Antibody side chains at a charged surface of a BsuPI domain

The site on this target, an intracellular proteinase inhibitor BsuPI domain-containing protein from Halobacteria, combines exposed strands with acidic side chains and scattered arginines. Such groups are well hydrated, and a binder must compensate for the water it displaces. All structures and outcomes here are computed rather than measured, and may be mistaken.

The target sequence is: MSPADGPTGKREDRHGFDDTKSPITDALGKFVPQAIVKRSLSLSVRTDKETYAPGEPVELTVEIENRLPLPVAVHTPTHRLWGWTVDGELEASDEQIYLPESPSKLSFRAGERKVLTQTWNGLLKRVGDDDTPTRWVEPTCGVHEIGAYLALDGTRPEDTTEIRIAD

The starting antibody Fv is: VH: EVQLVESGGDLVKPGGSLKLSCAASGFTFDNYYMSWVRQTPDKRLEWVATIKHDGKLKYYPDSVKGRFTISRDNAKNTLYLQMSSLKSEDSAMYYCARNPGFSSEDPPYWGQGTLVTVSA VL: DIVMTQSPSSLTVTAGEKVTMSCTSSQSLFMSYNNKNRLTWYQQKPGQPPKVLIYWASNRASGVPDRFTGSGSGTDFTLTISSVQAEDLAVYYCQNYYASRLTFGGGTKLELK

Predicted complex (target, then binder):
């Protein structure tokens, strides 16, 4: 059993058709083509402020919503479920550089909204070669683009927002 | 199938105000950032405003900031541009544009435009 | 601020000729998270609104003939028409989308002899 939602923990299995999480409804969600599922997930990103000092940490909030009235799932090719970017580049992330290549799964109940948070330390990552260490540099003053995406093959739900870095 | 239909363009005097509308159909309107872009008589294209899909964030170039307000009504699938303190350099064909939505593979799409003329 | 520069500003060619026009950006448009370039080409025929021709630098929009090819990466981009036809008379614009801002090139006008 699993369709009864967690916190309500409702053990009274309403095996009636109208008010239970019917196997038919759950099965129909699994038959939705992935192309439709990917376009039915919305992703938005926002930051805690609009303007930051150079090197000041930035709090990111990412919201992912299943806009379908059915439960859905998406699969990622690796353990990375989602990513975030600065000016289109996957830098300043504290995520592991190596990720297992085995697929991962992200599931949504009908209409579910997931909220993810991350802090960017306000520095840009400069990857060195074998003989030089990774370096962290301050971004230039001005407008910068903060982005987030769901790490799916092909079409990716994504969003961007603007911040300003100023002295 | 995707349609963007602008309206409200008119002849106005300098210092005047005007409100443009854009009716959207054929796509899920609240999945997309929307923009206004204008084309001046010399055929240059100039970005005017962008609004987030939920309407909560709005972006403008310095040339119109403080004078123009972009807004949207997601229940009516309609985008708006409120223009005030109009100047002769604001004369242009104004286009409603759909930016990429939640998928980066959606191409942009533009309406047919509505003409704004500001003349003494 | 990103600056988009197109050249040449106009071209006059004979039908059937190959045409190449360029668009350069003051900053790289390459996005390492998806390995794509955020550049769009528009075609605007006389008396019509601009219409998307190429997006993500090289993807033809629906209904765009195979003779149109977008290429380039980073800061330098090219639109090529392999054999110009009379219906290709238009102004061509490049455009970038960055931080919810749109930036356009000045356009290249294509005329036929």
């Amino acid at each position: 059993m699993s369709p009864a939602d967690g916190p309500t923990g409702k053990r009274e299995d309403r095996h009636g058709f109208d008010d239970t999480k019917s196997p038919i409804t759950d099965a129909l969600g699994k038959f939705v083509p992935q192309a439709i599922v990917k376009r039915s997930l919305s992703l938005s990103v926002r930051t805690d402020k609009e303007t930051y000092a150079p090197g000041e940490p930035v709090e990111l909030t990412v919201e992912i919503e299943n806009r379908l009235p059915l439960p859905v799932a998406v699969h990622t090719p690796t353990h990375r479920l989602w990513g975030w970017t600065v000016d289109g580049e996957l830098e300043a992330s504290d995520e592991q550089i190596y990720l297992p290549e085995s697929p991962s799964k992200l599931s949504f109940r009908a209409g579910e909204r997931k909220v993810l948070t991350q802090t960017w330390n306000g520095l840009l990552k400069r990857v060195g070669d074998d003989d030089t260490p990774t370096r962290w540099v301050e971004p230039t003053c001005g407008v910068h683009e903060i982005g987030a995406y769901l790490a799916l093959d092909g079409t990716r739900p994504e969003d961007t927002t603007e911040i300003r870095i100023a002295d | 199938e995707v349609q963007l239909v602008e309206s409200g363009g008119d002849l106005v005097k300098p210092g005047g105000s005007l409100k443009l509308s854009c009716a959207a159909s054929g796509f899920t309107f609240d999945n997309y950032y929307m923009s206004w872009v204008r084309q001046t008589p010399d055929k240059r294209l100039e970005w005017v405003a962008t609004i987030k899909h939920d309407g909560k964030l709005k972006y403008y170039p310095d040339s119109v900031k403080g004078r123009f307000t972009i807004s949207r009504d997601n229940a009516k699938n309609t985008l708006y541009l409120q223009m005030s303190s109009l100047k002769s350099e604001d004369s242009a064909m104004y286009y409603c544009a759909r930016n990429p939505g939640f998928s980066s593979e959606d191409p942009p799409y533009w309406g047919q435009g509505t003409l704004v003329t500001v003349s003494a | 601020d990103i600056v988009m520069t197109q050249s040449p500003s106009s071209l006059t060619v004979t039908a059937g000729e190959k045409v190449t026009m360029s668009c350069t950006s003051s900053q790289s448009l390459f996005m390492s998270y998806n390995n794509k370039n955020r550049l769009t080409w528009y075609q605007q025929k006389p008396g019509q609104p601009p219409k998307v021709l190429i997006y993500w630098a090289s993807n033809r929009a629906s209904g765009v003939p195979d003779r149109f090819t977008g290429s380039g990466s980073g800061t330098d981009f090219t639109l090529t028409i392999s054999s110009v036809q009379a219906e290709d008379l238009a102004v061509y614009y490049c455009q970038n989308y960055y931080a919810s801002r749109l930036t356009f090139g000045g356009g290249t006008k294509l005329e036929l002899k």

Numbering is sequential along each chain. Binder residues carry HC (heavy chain) or LC (light chain), and unprefixed residues belong to the target. Each mutant is compared with its parent, the best design so far.

Predicted affinity for the mutant combining HC K52R, LC M31S and LC A99Y falls sharply. In the parent, HC K52 hydrogen-bonds to the V45 backbone, LC M31 rests against G88, and LC A99 lies against E145 and E162. Tyrosine may crowd that acidic pair, but the mutant cannot be placed reliably on the target, so the cause is uncertain.

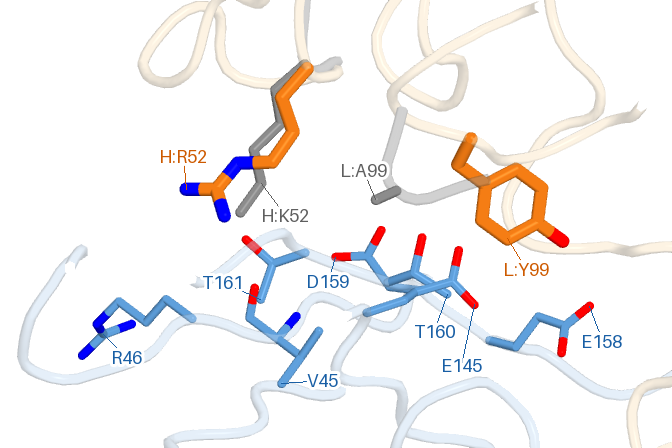
LC A99Y and HC K52R are overlaid on the parent's pose near V45, E145 and D159, with old side chains gray, new ones orange and target residues blue. Here and below, any dashes link polar atoms that lie close in one sampled model; the description keeps to bonds found in a majority of the models.

The HC S103T, LC Y98F and LC S100N mutant is expected to gain affinity, and becomes the parent. HC T103 settles against T155 and R156, which serine only grazed. LC F98 gives up hydrogen bonds to D87 and the V143 backbone but lies against both residues, H144 and E145. LC N100 bonds to the backbone and side chain of T160, where serine had no stable partner. Together these gains appear to outweigh bonds lost by HC N31 and HC K52.

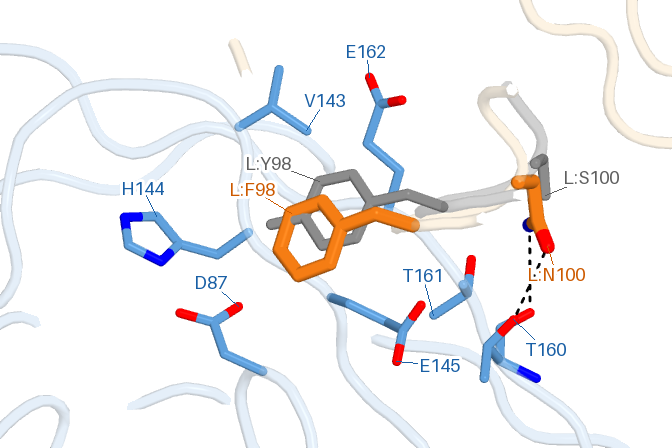
LC Y98F and LC S100N are shown with D87, V143, E145 and T160.

Set against this parent, the HC N31Y, HC F102M and LC R38G mutant shows far inferior computed binding. HC Y31 adds contacts with R39 and R67. However, HC M102 loses the ring's contact with R67, and glycine removes the salt bridge from LC R38 to E145. Leaving that carboxylate without its countercharge is a plausible cost, though it is not isolated.

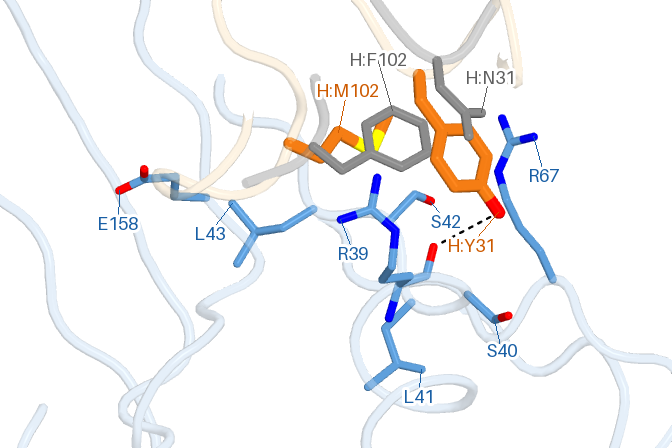
HC F102M and HC N31Y are shown with R39, S42, R67 and E158.

If HC K52W and LC R101H were introduced, binding is predicted to be severely compromised. The parent's HC K52 only brushes the target, whereas LC R101 touches V143 and pairs with E162. Histidine, shorter and mostly neutral, would probably weaken that pairing, and tryptophan may not fit. No dependable pose emerges to test either idea.

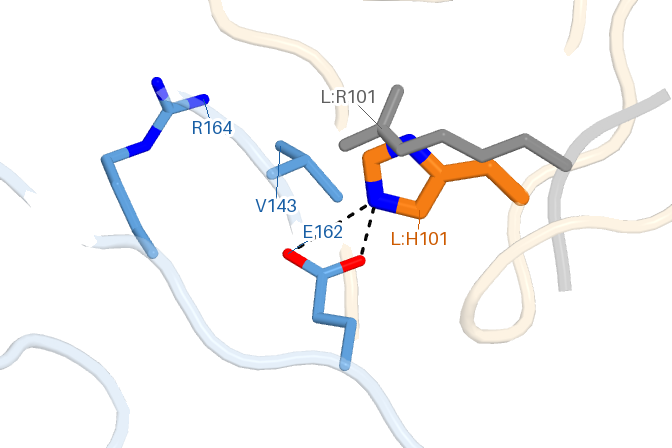
LC R101H is shown with V143, E162 and R164.

The HC T103W mutant should, by prediction, bind more avidly than the parent, and is carried forward. Where threonine met T155 and R156, tryptophan spreads across R39, T155 and P157 and hydrogen-bonds to the backbone at K38 and L41. Its broad surface and added polar contacts probably repay the loss of a bond between LC Y33 and R156.

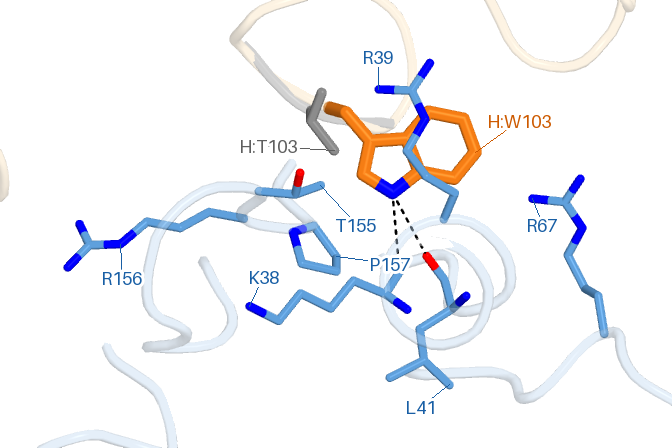
HC T103W is shown with K38, R39, L41, T155 and P157.

Predicted affinity for LC Y33L drops steeply. Tyrosine covers T85, G88 and Y149, bonds to E158, and pairs backbone to backbone with G88. Leucine contacts only L90 and Y149. The bond from LC S32 to G88 and the salt bridge from HC D106 to R39 also disappear, suggesting that in this parent the tyrosine supports a wider polar network.

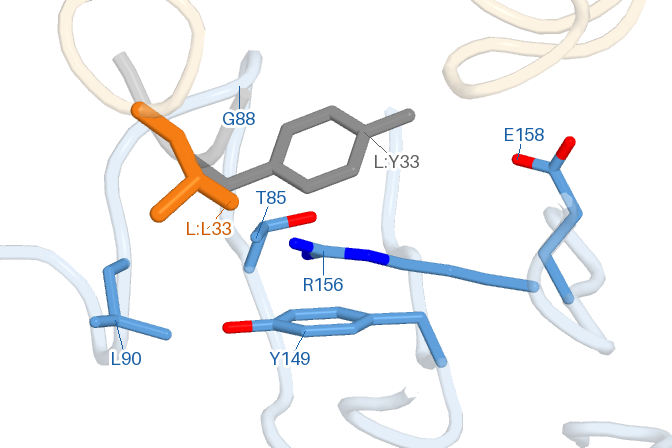
LC Y33L is shown with T85, G88, L90, Y149 and E158.

A mutant carrying HC G101R, LC Y33L and LC A61D is expected to lose much of its affinity. In a shifted pose, arginine forms a salt bridge with E158, which glycine scarcely reached, and bonds to the R156 backbone. This apparently fails to offset the lost tyrosine contacts and the broken pairing of HC D106 with R39. LC position 61 stays off the interface.

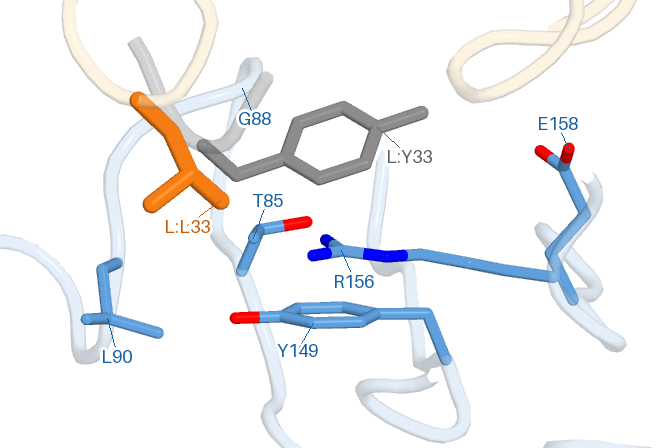
LC Y33L, one substitution of this mutant, is shown with G88, Y149 and E158.

Compared with the parent, the HC K56R, HC G101R and HC W103T mutant has inferior modelled binding. Neither arginine engages the target steadily, and threonine retains only T155 among the tryptophan's partners. This agrees with the earlier preference for tryptophan, although the arginines may share the cost.

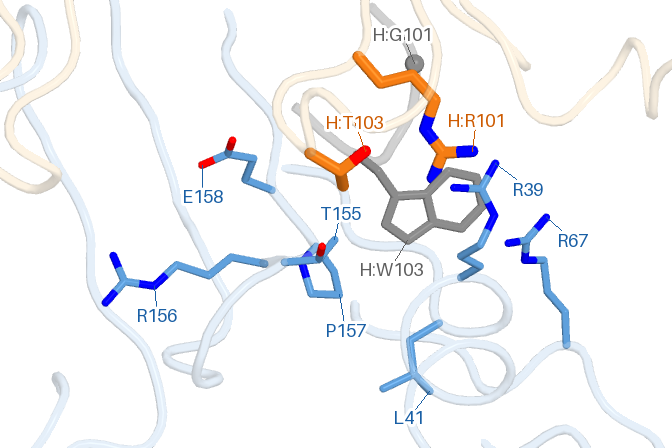
HC W103T and HC G101R are shown with R39, L41, T155 and E158.

With LC Y33L and LC N35G together, predicted binding would be greatly impaired. Leucine again gives up the bonds to G88 and E158 while reaching L90. Neither asparagine nor glycine at LC position 35 makes a lasting contact, and any added flexibility brings no rescue.

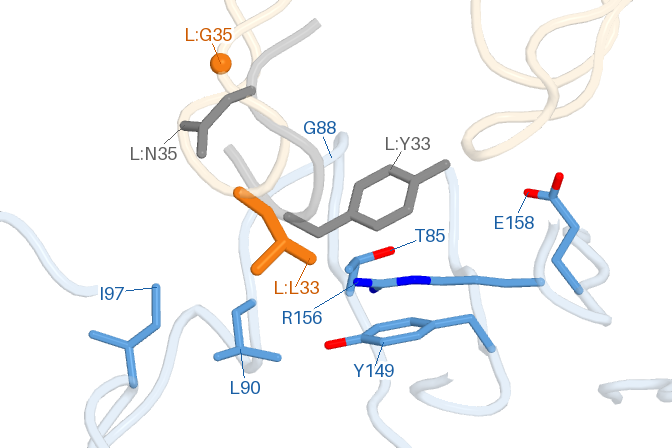
LC Y33L and LC N35G are shown with G88, L90, Y149 and E158.

The LC F98S, LC A99I and LC N100Y mutant is predicted to bind far less avidly. It removes the ring lying along V143 to E145, enlarges the alanine beside E162, and replaces the amide that bonds to T160. Lost packing and crowding are both plausible, but there is no trustworthy pose from which to judge.

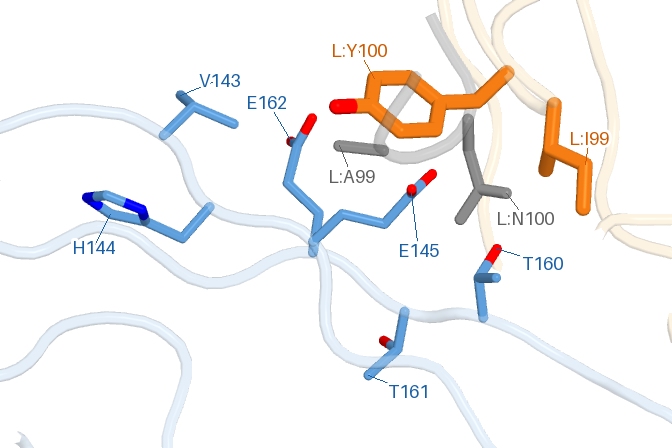
LC N100Y and LC A99I are shown with E145, T160 and E162.

Predicted affinity for HC G101R alone goes down. Glycine lies at the edge of E158, and arginine finds no steady partner. HC K52 gains bonds to D159 and T160, but LC Y33 releases G88 and HC E105 leaves T155. The loop may need glycine's small size or backbone freedom.

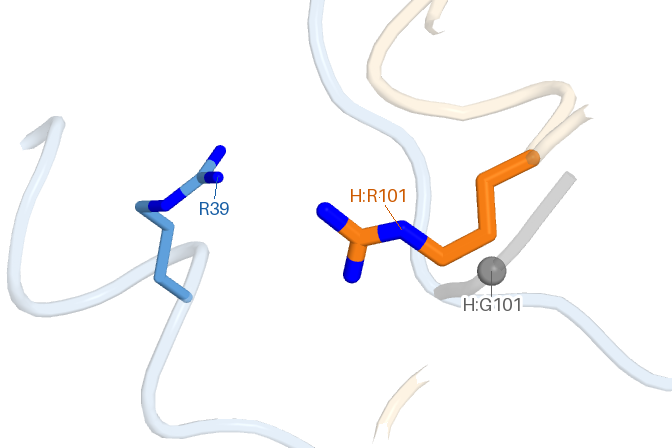
HC G101R is shown near R39, with the parent overlaid on the mutant's pose.

The LC A61D mutant is expected to keep roughly the parent's affinity. Neither residue makes persistent contact with the target, so the added charge presumably remains in solvent. The parent is retained.

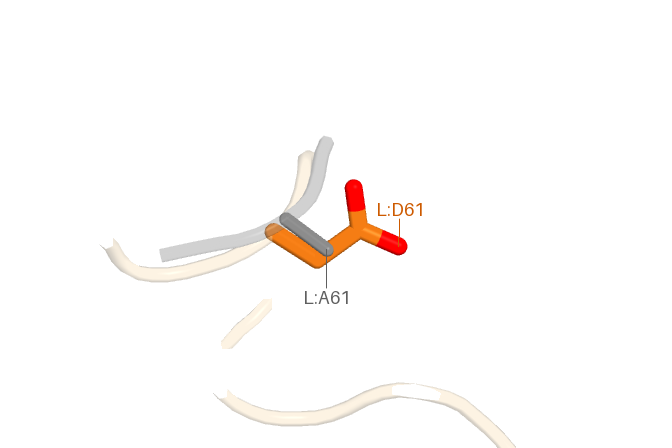
LC A61D is shown, with no target residue near enough to draw.

Set against the parent, the HC G101R and LC Y33L mutant has far poorer computed binding. The pose shifts and arginine pairs with E158, while HC Y59, HC E105 and HC D106 lose contacts with T161, T155 and R39, respectively. Leucine keeps the backbone bond to G88 here, so that bond alone seems insufficient.

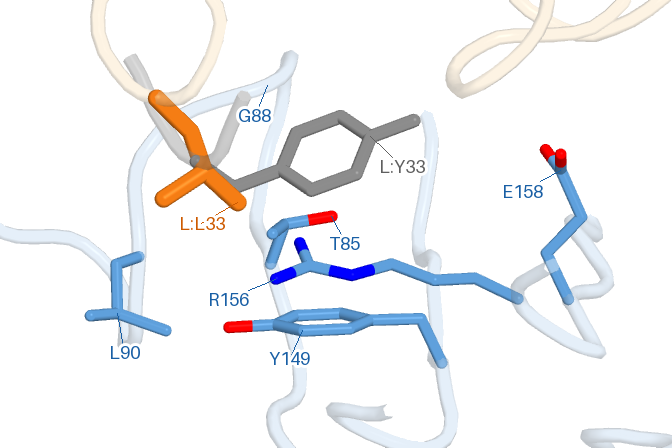
LC Y33L in this double mutant is shown with G88, L90, Y149 and E158.

If HC Y33H and LC Y33L were made together, modelled binding would improve, and this mutant becomes the parent. Histidine keeps the hydrogen bond to D159 and rests against T160 instead of bonding to its backbone. Leucine covers T85, L90 and Y149 and retains the G88 backbone bond. The pose shifts, adding bonds from HC D30 to R67, HC N31 to R39 and HC K52 to V45, although HC D106 again loses R39. Since LC Y33L alone is unfavorable, the smaller HC ring probably permits a seating that suits leucine. HC Y33H is not tested alone.

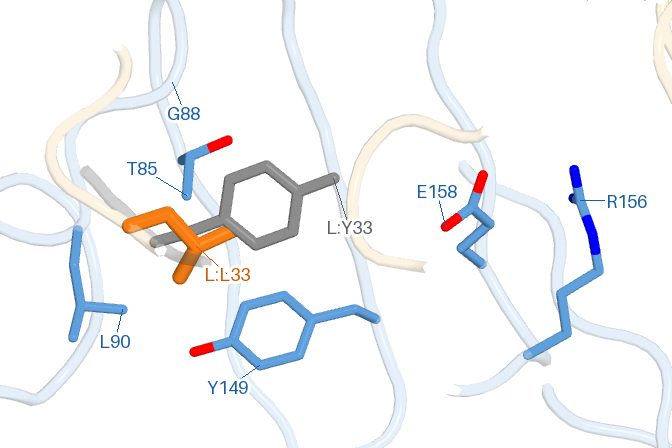
LC Y33L is shown among T85, G88, L90 and Y149.

This mutant is the best design overall, with far better predicted binding than the start. It carries HC Y33H, HC S103W, LC Y33L, LC Y98F and LC S100N.

Its sequence is: VH: EVQLVESGGDLVKPGGSLKLSCAASGFTFDNYHMSWVRQTPDKRLEWVATIKHDGKLKYYPDSVKGRFTISRDNAKNTLYLQMSSLKSEDSAMYYCARNPGFWSEDPPYWGQGTLVTVSA VL: DIVMTQSPSSLTVTAGEKVTMSCTSSQSLFMSLNNKNRLTWYQQKPGQPPKVLIYWASNRASGVPDRFTGSGSGTDFTLTISSVQAEDLAVYYCQNYFANRLTFGGGTKLELK

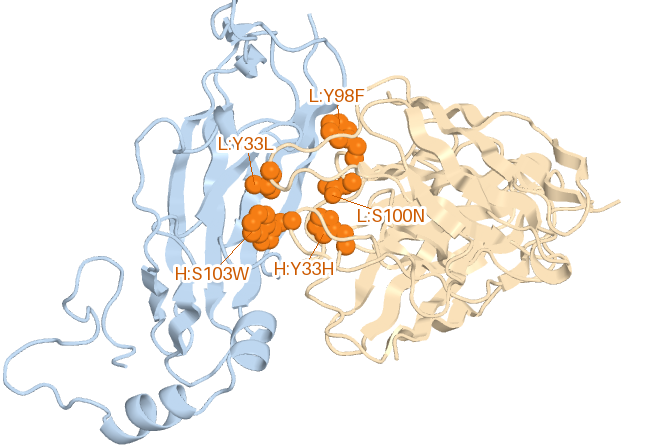
The final complex is shown with the target pale blue, the binder pale orange and side chains that differ from the start as orange spheres.

The predictions favor aromatic packing surrounded by matched polar groups. In the final pose, HC F102 and HC W103 both lie against Y149 and E158, the tryptophan having changed partners, while LC F98 covers V143 to E145. Compact hydrogen-bonding side chains, HC H33 and LC N100, serve D159 and T160. HC K52, LC R38 and LC R101 supply positive charge to D159, E145 and E162, while HC D30 and HC D106 pair with R67 and R156.

The predictions also favor keeping HC G101 and, less certainly, LC A99 small. They disfavor arginine at HC position 101 even when it reaches E158, as well as the combinations that replace the basic residues above. LC position 33 appears to need tyrosine while HC Y33 remains, and leucine is favored there only in company with HC H33.